Antibody Fv variants against an archaeal Lrp/AsnC regulator

The target was an Lrp/AsnC family transcriptional regulator from a Candidatus Bathyarchaeota archaeon: MPVLAYVLFKVNSGTEREVAQKLIEFGEVKQADIIFGEYDVVAKMVTQDLDKLEEFVSEKIRAVPNVLVTSTMIISREYKAINQIPAKK

The starting binder was an antibody Fv with heavy and light variable domains: VH: EVQLVQSGAEVKKPGSSVKVSCKASGYFFSDRAISWVRQAPGQGLEWMGVIDPEDGETNYAQKFQGRVTITADESTSTAYMELSSLRSEDTAVYYCARLLHPETRVMVYWGQGTLVTVSS VL: NFMLTQPHSVSESPGKTVTISCTRSSGSVEKKGVQWYQQRPGSAPTTVIYEGKIRKSGVPDRFSGSIDSSSNSASLTISGLKTEDEADYYCQSYDKSTGDVVFGGGTKLTVL

The two are predicted to dock like this:
């Protein structure tokens, strides 16, 4: 079963945009956002299973330049609001 | 892990059409746009157009407007480029490329290329 | 649309540094608006630099990109040249008003 996760990042100051863009180079990364607060970037990821998630984070994500700390949160269930107006642009 | 695998080489006669396929893997197909770029023998890169697979929205280079059709099939994770009314000048290697983001024109992964030869 | 002008060819010796220019003909070059691609003979292009100076993952740090607003140009600089750097190099930008992608004419780098 596919595994969804959020990974939170602390990065070197001033590198948030570069890190977010390098994260979305990966096919496993569905979205990366720059945020304010304790963490600097959050990425939503999908992998085939937990073993693949651990492998991806440890081998690919931690190798991204300027990443200092990662915190992985496994999504147990996803809820999405349904658009009542057709999606456009 | 991201891969773009294109269909094989084709030989076409002037006036005909060609449809090149680009099968994507290693990511969710609708998450990123696909662009098409060609290269005539000994020449540079020439952009043809782009598709956003999420909604099927396309943007074509003016040079190819009216002759090119770019489509995407979510169920097979495959993009297609069709060029009609072929001329000898259309002899080129045709590449698909995955963009970094749907809103950008930054190409980050490239297919292996498909040679299309148009000869009389 | 605008044009991107590159030198047809450049050459330099192994271990040295080369700079490939990319000059925009009209409208201002944007600091984050230029990409660089490498194409070795017989191969598909690969992405080297995007948004002016960001190296694609896996690209050596001897490759760098820069923007010069006063000359309305971008540059790709390759230091510590190696024979495997011998390739064609293309700059690319995007015309936001038309949605068109524009490539430079390409530069053949020879490492002698």
């Amino acid at each position: 079963m596919p595994v969804l996760a959020y990974v939170l990042f602390k990065v070197n100051s001033g590198t948030e945009r570069e890190v977010a863009q390098k994260l979305i180079e990966f096919g496993e990364v569905k979205q990366a956002d720059i945020i304010f607060g304790e963490y600097d970037v959050v990425a939503k990821m999908v992998t085939q299973d937990l073993d693949k998630l651990e492998e991806f984070v440890s081998e690919k994500i931690r190798a991204v330049p300027n990443v200092l700390v990662t915190s992985t949160m496994i999504i147990s269930r996803e809820y999405k609001a349904i658009n009542q107006i057709p999606a456009k642009k | 892990e991201v891969q773009l695998v294109q269909s094989g080489a084709e030989v076409k006669k002037p006036g005909s059409s060609v449809k090149v396929s680009c099968k994507a893997s290693g990511y969710f197909f609708s998450d990123r746009a696909i662009s098409w770029v060609r290269q005539a023998p000994g020449q540079g890169l020439e952009w043809m157009g782009v598709i956003d697979p999420e909604d099927g929205e396309t943007n074509y280079a003016q040079k190819f407007q009216g002759r090119v059709t770019i489509t995407a099939d979510e169920s097979t994770s495959t993009a297609y480029m069709e060029l009609s009314s072929l001329r000898s000048e259309d002899t080129a290697v045709y590449y698909c490329a995955r963009l970094l983001h749907p809103e950008t024109r930054v190409m980050v992964y490239w297919g292996q290329g498909t040679l299309v030869t148009v000869s009389s | 649309n605008f044009m991107l002008t590159q030198p047809h060819s450049v050459s330099e010796s192994p271990g040295k540094t080369v700079t490939i220019s990319c000059t925009r003909s009209s409208g201002s070059v944007e600091k984050k608006g230029v990409q660089w691609y490498q194409q070795r003979p017989g191969s598909a292009p690969t992405t080297v630099i995007y948004e002016g100076k960001i190296r694609k993952s896996g690209v050596p740090d001897r490759f760098s990109g820069s923007i010069d607003s006063s000359s309305n140009s971008a540059s790709l600089t390759i230091s510590g040249l190696k024979t495997e750097d011998e390739a064609d190099y293309y700059c690319q930008s995007y015309d936001k008003s038309t949605g068109d992608v524009v490539f430079g004419g390409g530069t053949k780098l020879t490492v002698l």

The site comprised a helical stretch of the target (R17, E18, Q21, K22, I24 and E25), the following loop from F26 to V29, strand residues K30 and V46, and K89 at the C-terminus. Antibody residues are marked heavy or light and numbered sequentially along each chain. All structures and all effects on binding were inferred from computational predictions, and none was measured.

The first mutant, heavy F28→T with heavy E57→K, was predicted to be favorable for binding relative to the start. Heavy F28, in CDR-H1, had rested against target K30 and V46, whereas the smaller threonine only grazed those residues and target G27. Heavy position 57, in CDR-H2, made no lasting contact with either side chain, and light K56 lost its packing against target E25. The contacts did not explain the gain. A small polar residue may have suited this edge of the site better than an aromatic ring, but neither swap was tested alone. Both were carried forward as the running best.

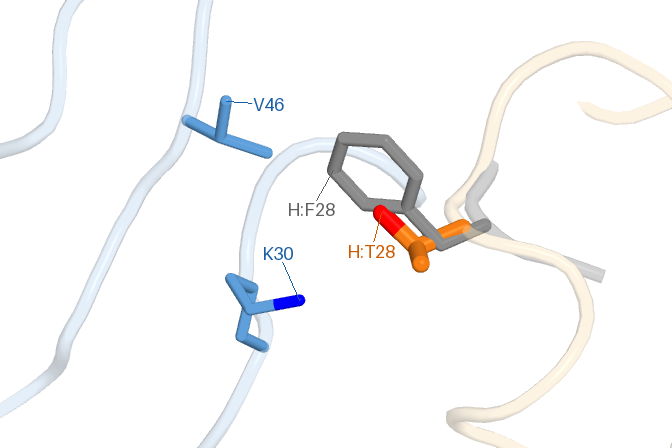
Heavy F28→T beside target K30 and V46, with the old side chain in gray, the new one in orange and target residues in blue. These views use one predicted model apiece and draw its polar contacts as dashes; some don't hold up in repeat predictions, and the text doesn't count them.

For heavy R32→F with light K32→Q, the computed effect on binding was strongly unfavorable. Heavy R32, in CDR-H1, had hydrogen-bonded to the backbone of target I24 and V29. Light K32, in CDR-L1, had lain against target R17, placing like charges together. The mutant could not be placed reliably on the target. Glutamine should have relieved the repulsion, so the likelier cause was the phenylalanine, whose ring cannot donate hydrogen bonds as arginine does. Neither swap was kept.

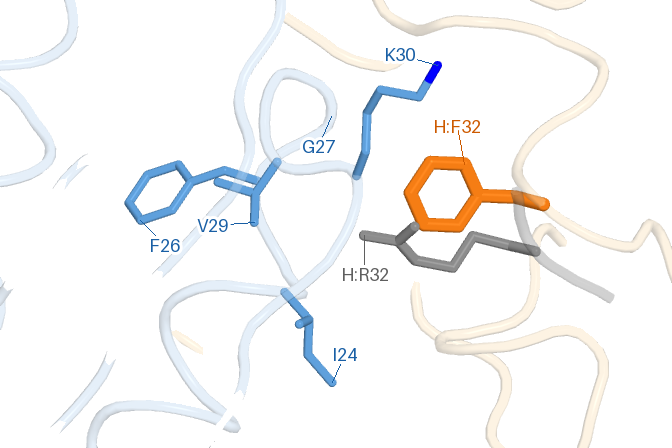
Heavy R32→F with target I24, F26, G27, V29 and K30.

Heavy Y27→R was modeled next, and it appeared to impair binding severely. In the running best, this CDR-H1 tyrosine lay against target G27, where the lack of a side chain lets a flat ring approach the backbone. With arginine there was no dependable bound arrangement to inspect. A flexible, charged side chain was probably a poor substitute for the ring, which may also have helped shape its own loop. The tyrosine stayed.

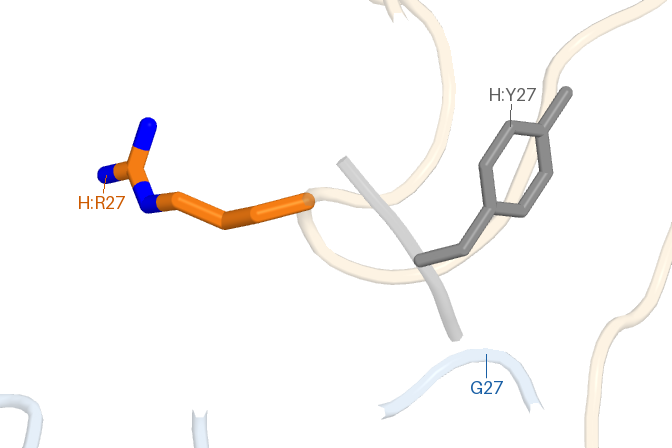
Heavy Y27→R near target G27, with the mutant laid onto the earlier design's pose.

When it came to heavy L100→Y, predicted binding got much worse. Heavy L100, in CDR-H3, had nestled against target I24 and E25, and the mutant's position on the target was uncertain. Leucine can fit closely against an isoleucine and the carbon stem of a glutamate, and the longer, rigid tyrosine plausibly needed more room than the helix surface allowed. The running best was unchanged.

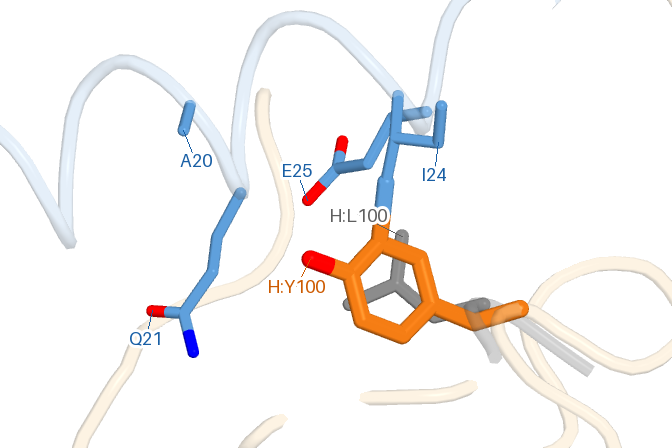
Heavy L100→Y with target A20, Q21, I24 and E25.

The affinity of the heavy Y109→H mutant was estimated to be lower than that of the running best. This CDR-H3 tyrosine had hydrogen-bonded to the backbone of target E25, which the histidine merely brushed. Heavy R98 moved its hydrogen bond from the backbone of target I24 to that of E25, and light I54 gained contact with target Q21. Histidine was probably too short to stand in for the tyrosine hydroxyl, and the surrounding adjustments did not seem to compensate. The swap was dropped.

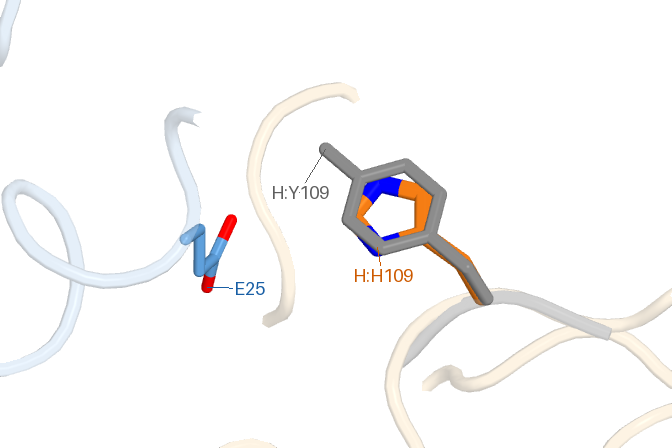
Heavy Y109→H beside target E25.

The binder with heavy G26→I and light K56→E was predicted to be a far weaker hit than the running best. Heavy G26, in CDR-H1, had only skimmed target G27 and E28, and light K56, in CDR-L2, had been in marginal contact with target E25. No reliable complex emerged, a larger effect than such faint contacts would suggest. The new glutamate may have been repelled by target E25, or isoleucine may have disturbed a backbone turn that needed glycine. Both swaps were discarded.

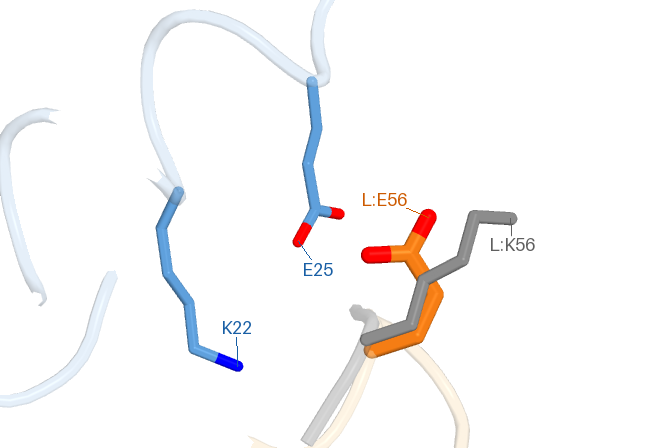
Light K56→E near target K22 and E25, superimposed on the earlier design's pose.

Heavy L100→S with light E51→N was computed to be highly unfavorable for binding. Heavy L100 had covered target I24 and E25, while light E51, in CDR-L2, had formed a salt bridge with target R17 and a hydrogen bond with target Q21. The mutant had no well-defined placement. Serine offers little nonpolar surface and asparagine has no charge to pair with arginine, so either loss could have been responsible. The running best stood.

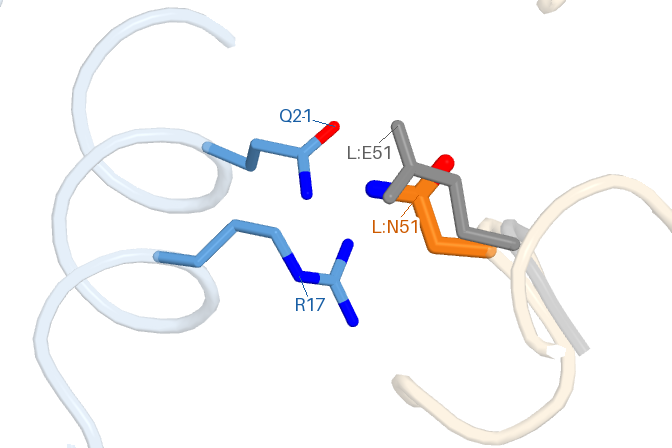
Light E51→N with target R17 and Q21, laid onto the earlier design's pose.

For light S57→T, the predicted effect on binding was favorable. This CDR-L2 serine had hydrogen-bonded to target E25 through both its backbone and its side chain. Threonine preserved those bonds and also hydrogen-bonded to target K22, while heavy R32 gained packing against target I24. Threonine retains the hydroxyl of serine, and its extra methyl group may have held that hydroxyl in a better orientation toward the helix. This mutant became the running best.

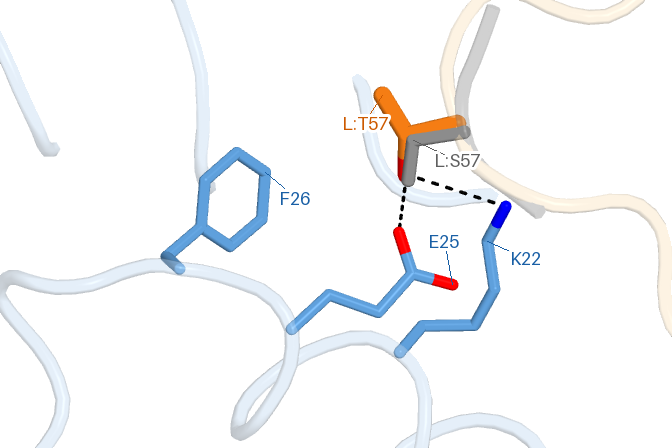
Light S57→T with target K22, E25 and F26.

The next model combined heavy Y109→F with light Y50→R, and the pair appeared to impair binding greatly. Heavy Y109 had bonded to the backbone of target E25. Light Y50, a framework residue, had lain across target Q21 and E25 and hydrogen-bonded to the latter. The mutant complex was too uncertain for its contacts to be read. Although arginine might in principle pair with a glutamate, these swaps removed the tyrosine hydroxyls directed at target E25 and replaced a packing ring with a charge, which together probably cost too much. Neither was retained.

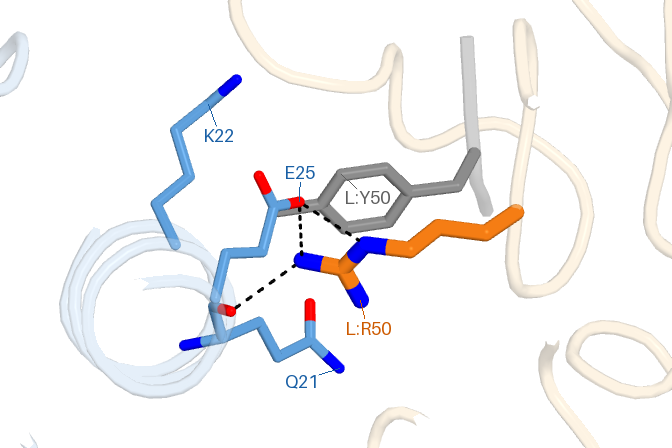
Light Y50→R with target Q21, K22 and E25.

With light K56→R, modeled binding got worse. The lysine leaned against target E25 in the running best, and arginine turned that contact into a salt bridge. However, target K22 lost its packing with light I54 and its hydrogen bond with light T57, and heavy R32 no longer packed against target I24. The bulkier guanidinium group seemed to gain its ion pair at the expense of the surrounding fit. The lysine was kept.

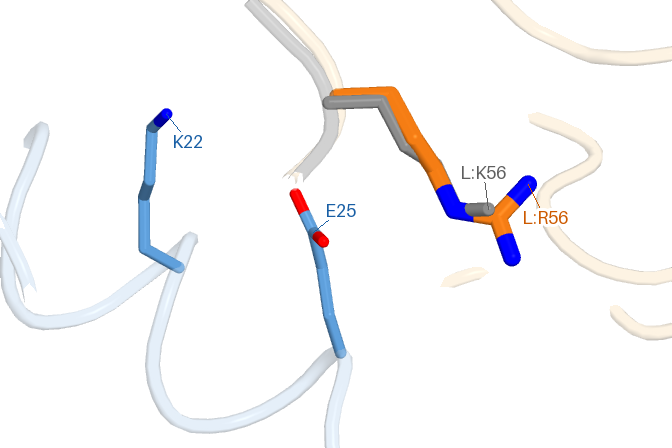
Light K56→R beside target K22 and E25.

The mutant carrying heavy H101→D and light T57→S had an estimated affinity below that of the running best. Heavy H101, in CDR-H3, had sat against target I24, whereas aspartate made only glancing contact with target Q21 and I24. Serine at light position 57 still held target E25 but gave up the bond to K22, and heavy R32 lost its packing against target I24. A carboxylate is a poor partner for isoleucine, but the serine also undid an earlier gain, so the aspartate's share was unclear. The pair was set aside.

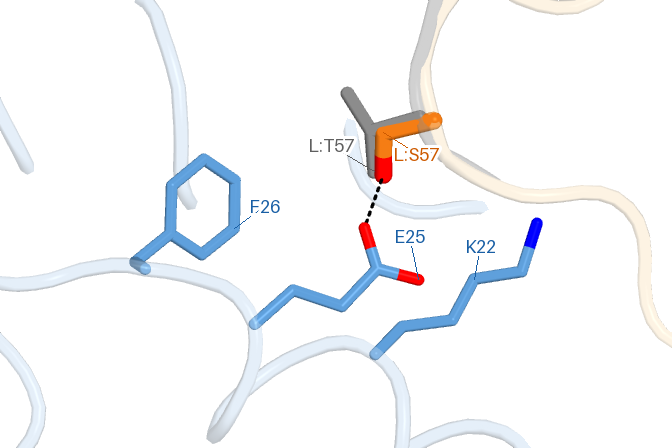
Light T57→S with target K22, E25 and F26.

The binder with heavy Y109→A and light E51→V came out as a much weaker predicted hit than the running best. The original residues had bonded to the backbone of target E25 and to target R17 and Q21, respectively, and the mutant settled into no trustworthy binding mode. Neither alanine nor valine can form side-chain hydrogen bonds, so the likely cause was the loss of polar attachments at both ends of the helical stretch. Neither swap went forward.

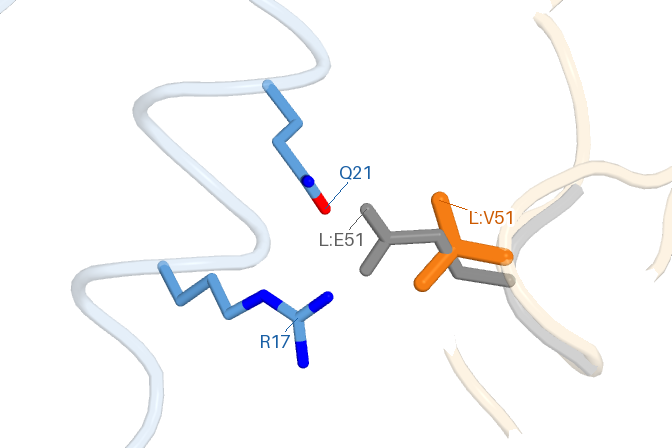
Light E51→V beside target R17 and Q21.

Heavy H101→T with light T57→S was predicted to be unfavorable for binding. Threonine at heavy position 101 scarcely reached target I24, where histidine had packed, and the light-chain serine again lacked the bond to target K22. Packing was also lost between heavy R32 and target I24 and between heavy L100 and target Q21. Since a neutral replacement loosened the contact much as aspartate had, the size of the histidine ring may have mattered, though the accompanying serine again obscured its effect on the outcome. The running best remained in place.

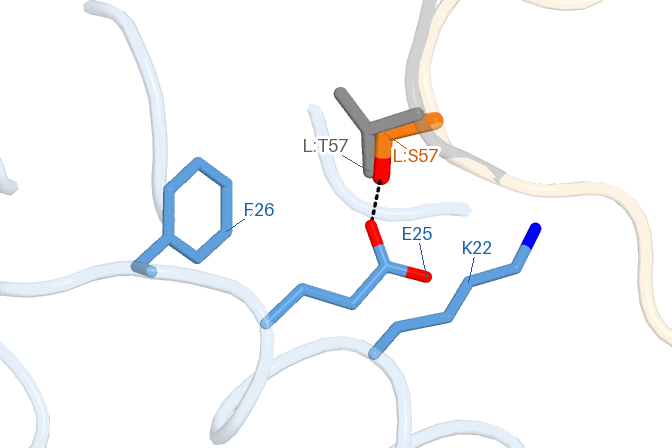
Light T57→S alongside target K22, E25 and F26.

For heavy L100→R, the calculated effect on binding was very unfavorable. The leucine touched target Q21, I24 and E25 in the running best, and with arginine the Fv could not be positioned with any certainty. The nearby target E25 was apparently not enough to make a long, charged residue welcome. Taken with the tyrosine and serine mutants, this suggested that the position needed a nonpolar side chain of moderate size. The leucine stayed.

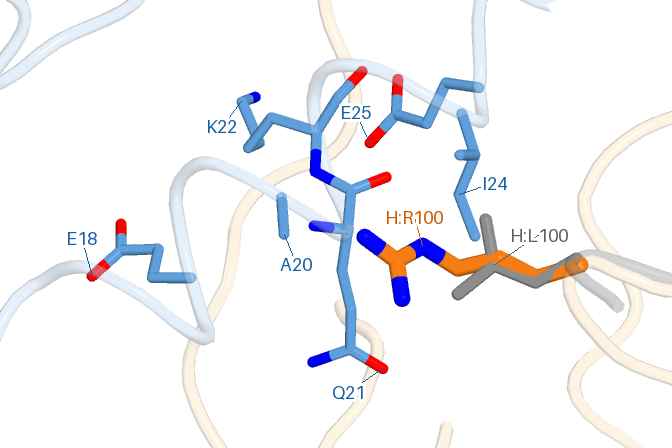
Heavy L100→R among target E18, A20, Q21, K22, I24 and E25, overlaid on the earlier design's pose.

Heavy K57→E and light E51→D were modeled together, and they appeared to enhance binding. The heavy swap restored the starting glutamate at a position that still made no lasting contact. Light D51 kept the salt bridge to target R17 and the hydrogen bond to target Q21, so the contacts offered no direct explanation. Aspartate may have presented the same charge with less flexibility or at a better distance, although its effect was not separated from that of the heavy swap. Both were carried into the new running best.

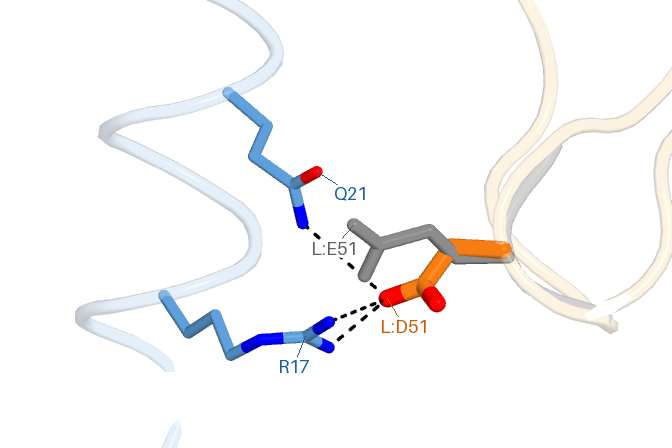
Light E51→D with target R17 and Q21.

When it came to light K56→R with light T57→S, predicted binding got worse. Arginine again replaced packing against target E25 with a salt bridge, and serine kept its bonds to E25 while losing the one to target K22. This agreed with the earlier single swaps, which had favored lysine and threonine at these positions. An added charge pair with target E25 did not seem to make up for a looser hold on K22, and the mutant was dropped.

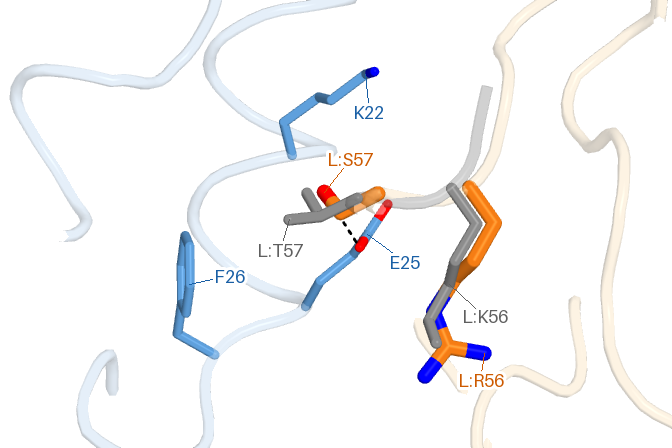
Light K56→R and light T57→S with target K22, E25 and F26.

The affinity of the mutant with heavy R32→I and light I54→W was estimated to be far below that of the running best. Heavy R32 had bonded to the backbone of target I24 and V29, and light I54, in CDR-L2, had fitted against target E18 and K22. No credible docked structure was obtained. Isoleucine, like phenylalanine before it, could not supply the arginine's hydrogen bonds, and tryptophan may have crowded the helix. The two effects could not be told apart, and neither swap was kept.

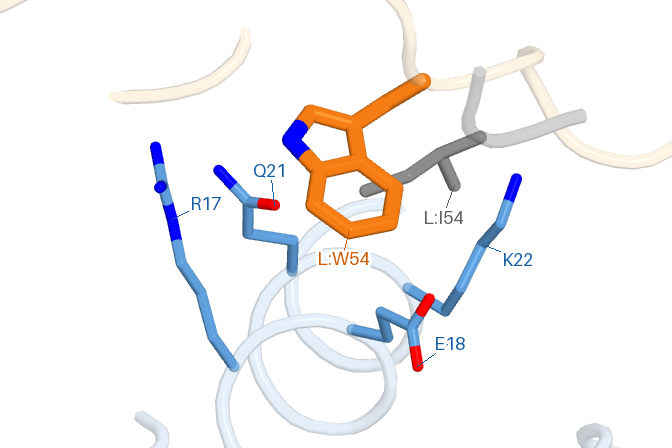
Light I54→W with target R17, E18, Q21 and K22.

The binder with heavy D31→G and heavy E103→D was computed to be a weaker hit than the running best. Heavy D31, in CDR-H1, had packed against target K30 and formed a salt bridge with it, and glycine did neither. Heavy E103, in CDR-H3, had just reached target K89, while the shorter aspartate made no consistent contact. Light T57 gained packing against target F26, but light D51 lost its hydrogen bond to target Q21. The missing salt bridge was the most plausible cost, though it was not isolated. The running best was retained.

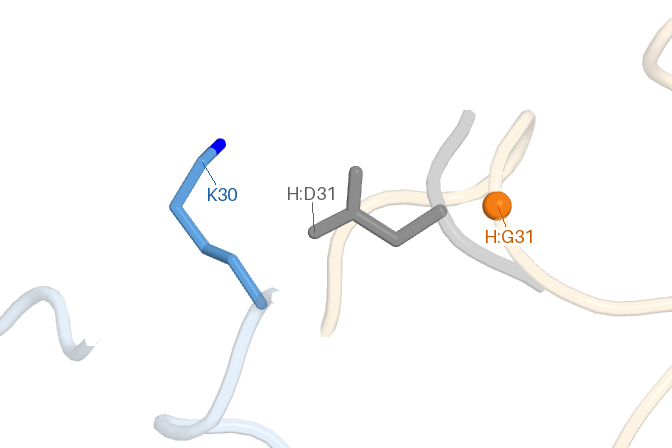
Heavy D31→G beside target K30.

The best design overall carried heavy F28→T, light E51→D and light S57→T: VH: EVQLVQSGAEVKKPGSSVKVSCKASGYTFSDRAISWVRQAPGQGLEWMGVIDPEDGETNYAQKFQGRVTITADESTSTAYMELSSLRSEDTAVYYCARLLHPETRVMVYWGQGTLVTVSS VL: NFMLTQPHSVSESPGKTVTISCTRSSGSVEKKGVQWYQQRPGSAPTTVIYDGKIRKTGVPDRFSGSIDSSSNSASLTISGLKTEDEADYYCQSYDKSTGDVVFGGGTKLTVL

It was predicted to bind far better than the start, and its interface was modeled with confidence. That interface also included a salt bridge between heavy D52 and target K89, a hydrogen bond from the backbone of light R55 to target K22, and hydrogen bonds from heavy R98 to the backbone of target I24 and E25.

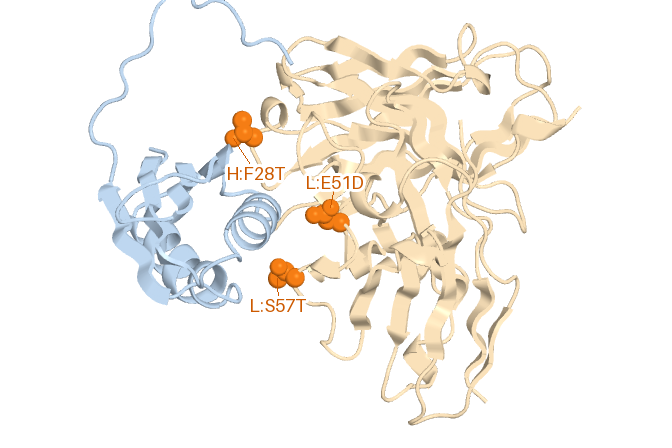
The whole final complex, with the target in pale blue, the binder in pale orange and the side chains that differ from the start as orange spheres.

Taken together, the predictions favored a binder built around target I24 and E25. Target E25 was best met by hydroxyl-bearing residues, namely light Y50, light T57 and heavy Y109, with light K56 packed alongside and the threonine also reaching target K22. Target I24 was covered by the medium-sized, nonpolar heavy L100 and the ring of heavy H101, while heavy R32 and R98 supplied hydrogen bonds to the backbone where the helix gave way to the loop. Around this center, the favored designs placed aspartates opposite the target's basic residues: light D51 at R17, heavy D31 at K30 and heavy D52 at K89. They also had an aromatic heavy Y27 against target G27, an aliphatic light I54 against target E18 and K22, and a small residue at heavy position 28.

The predictions argued against a bulky or charged residue at heavy position 100, arginine at heavy position 27 or light position 56, and a shorter side chain at heavy position 109. On the less direct evidence of paired swaps, they also disfavored removing the arginine at heavy position 32, the tyrosine at light position 50, or the carboxylates at light position 51 and heavy position 31. Within the core of the site, they favored small changes of shape that preserved the existing hydroxyls and charges.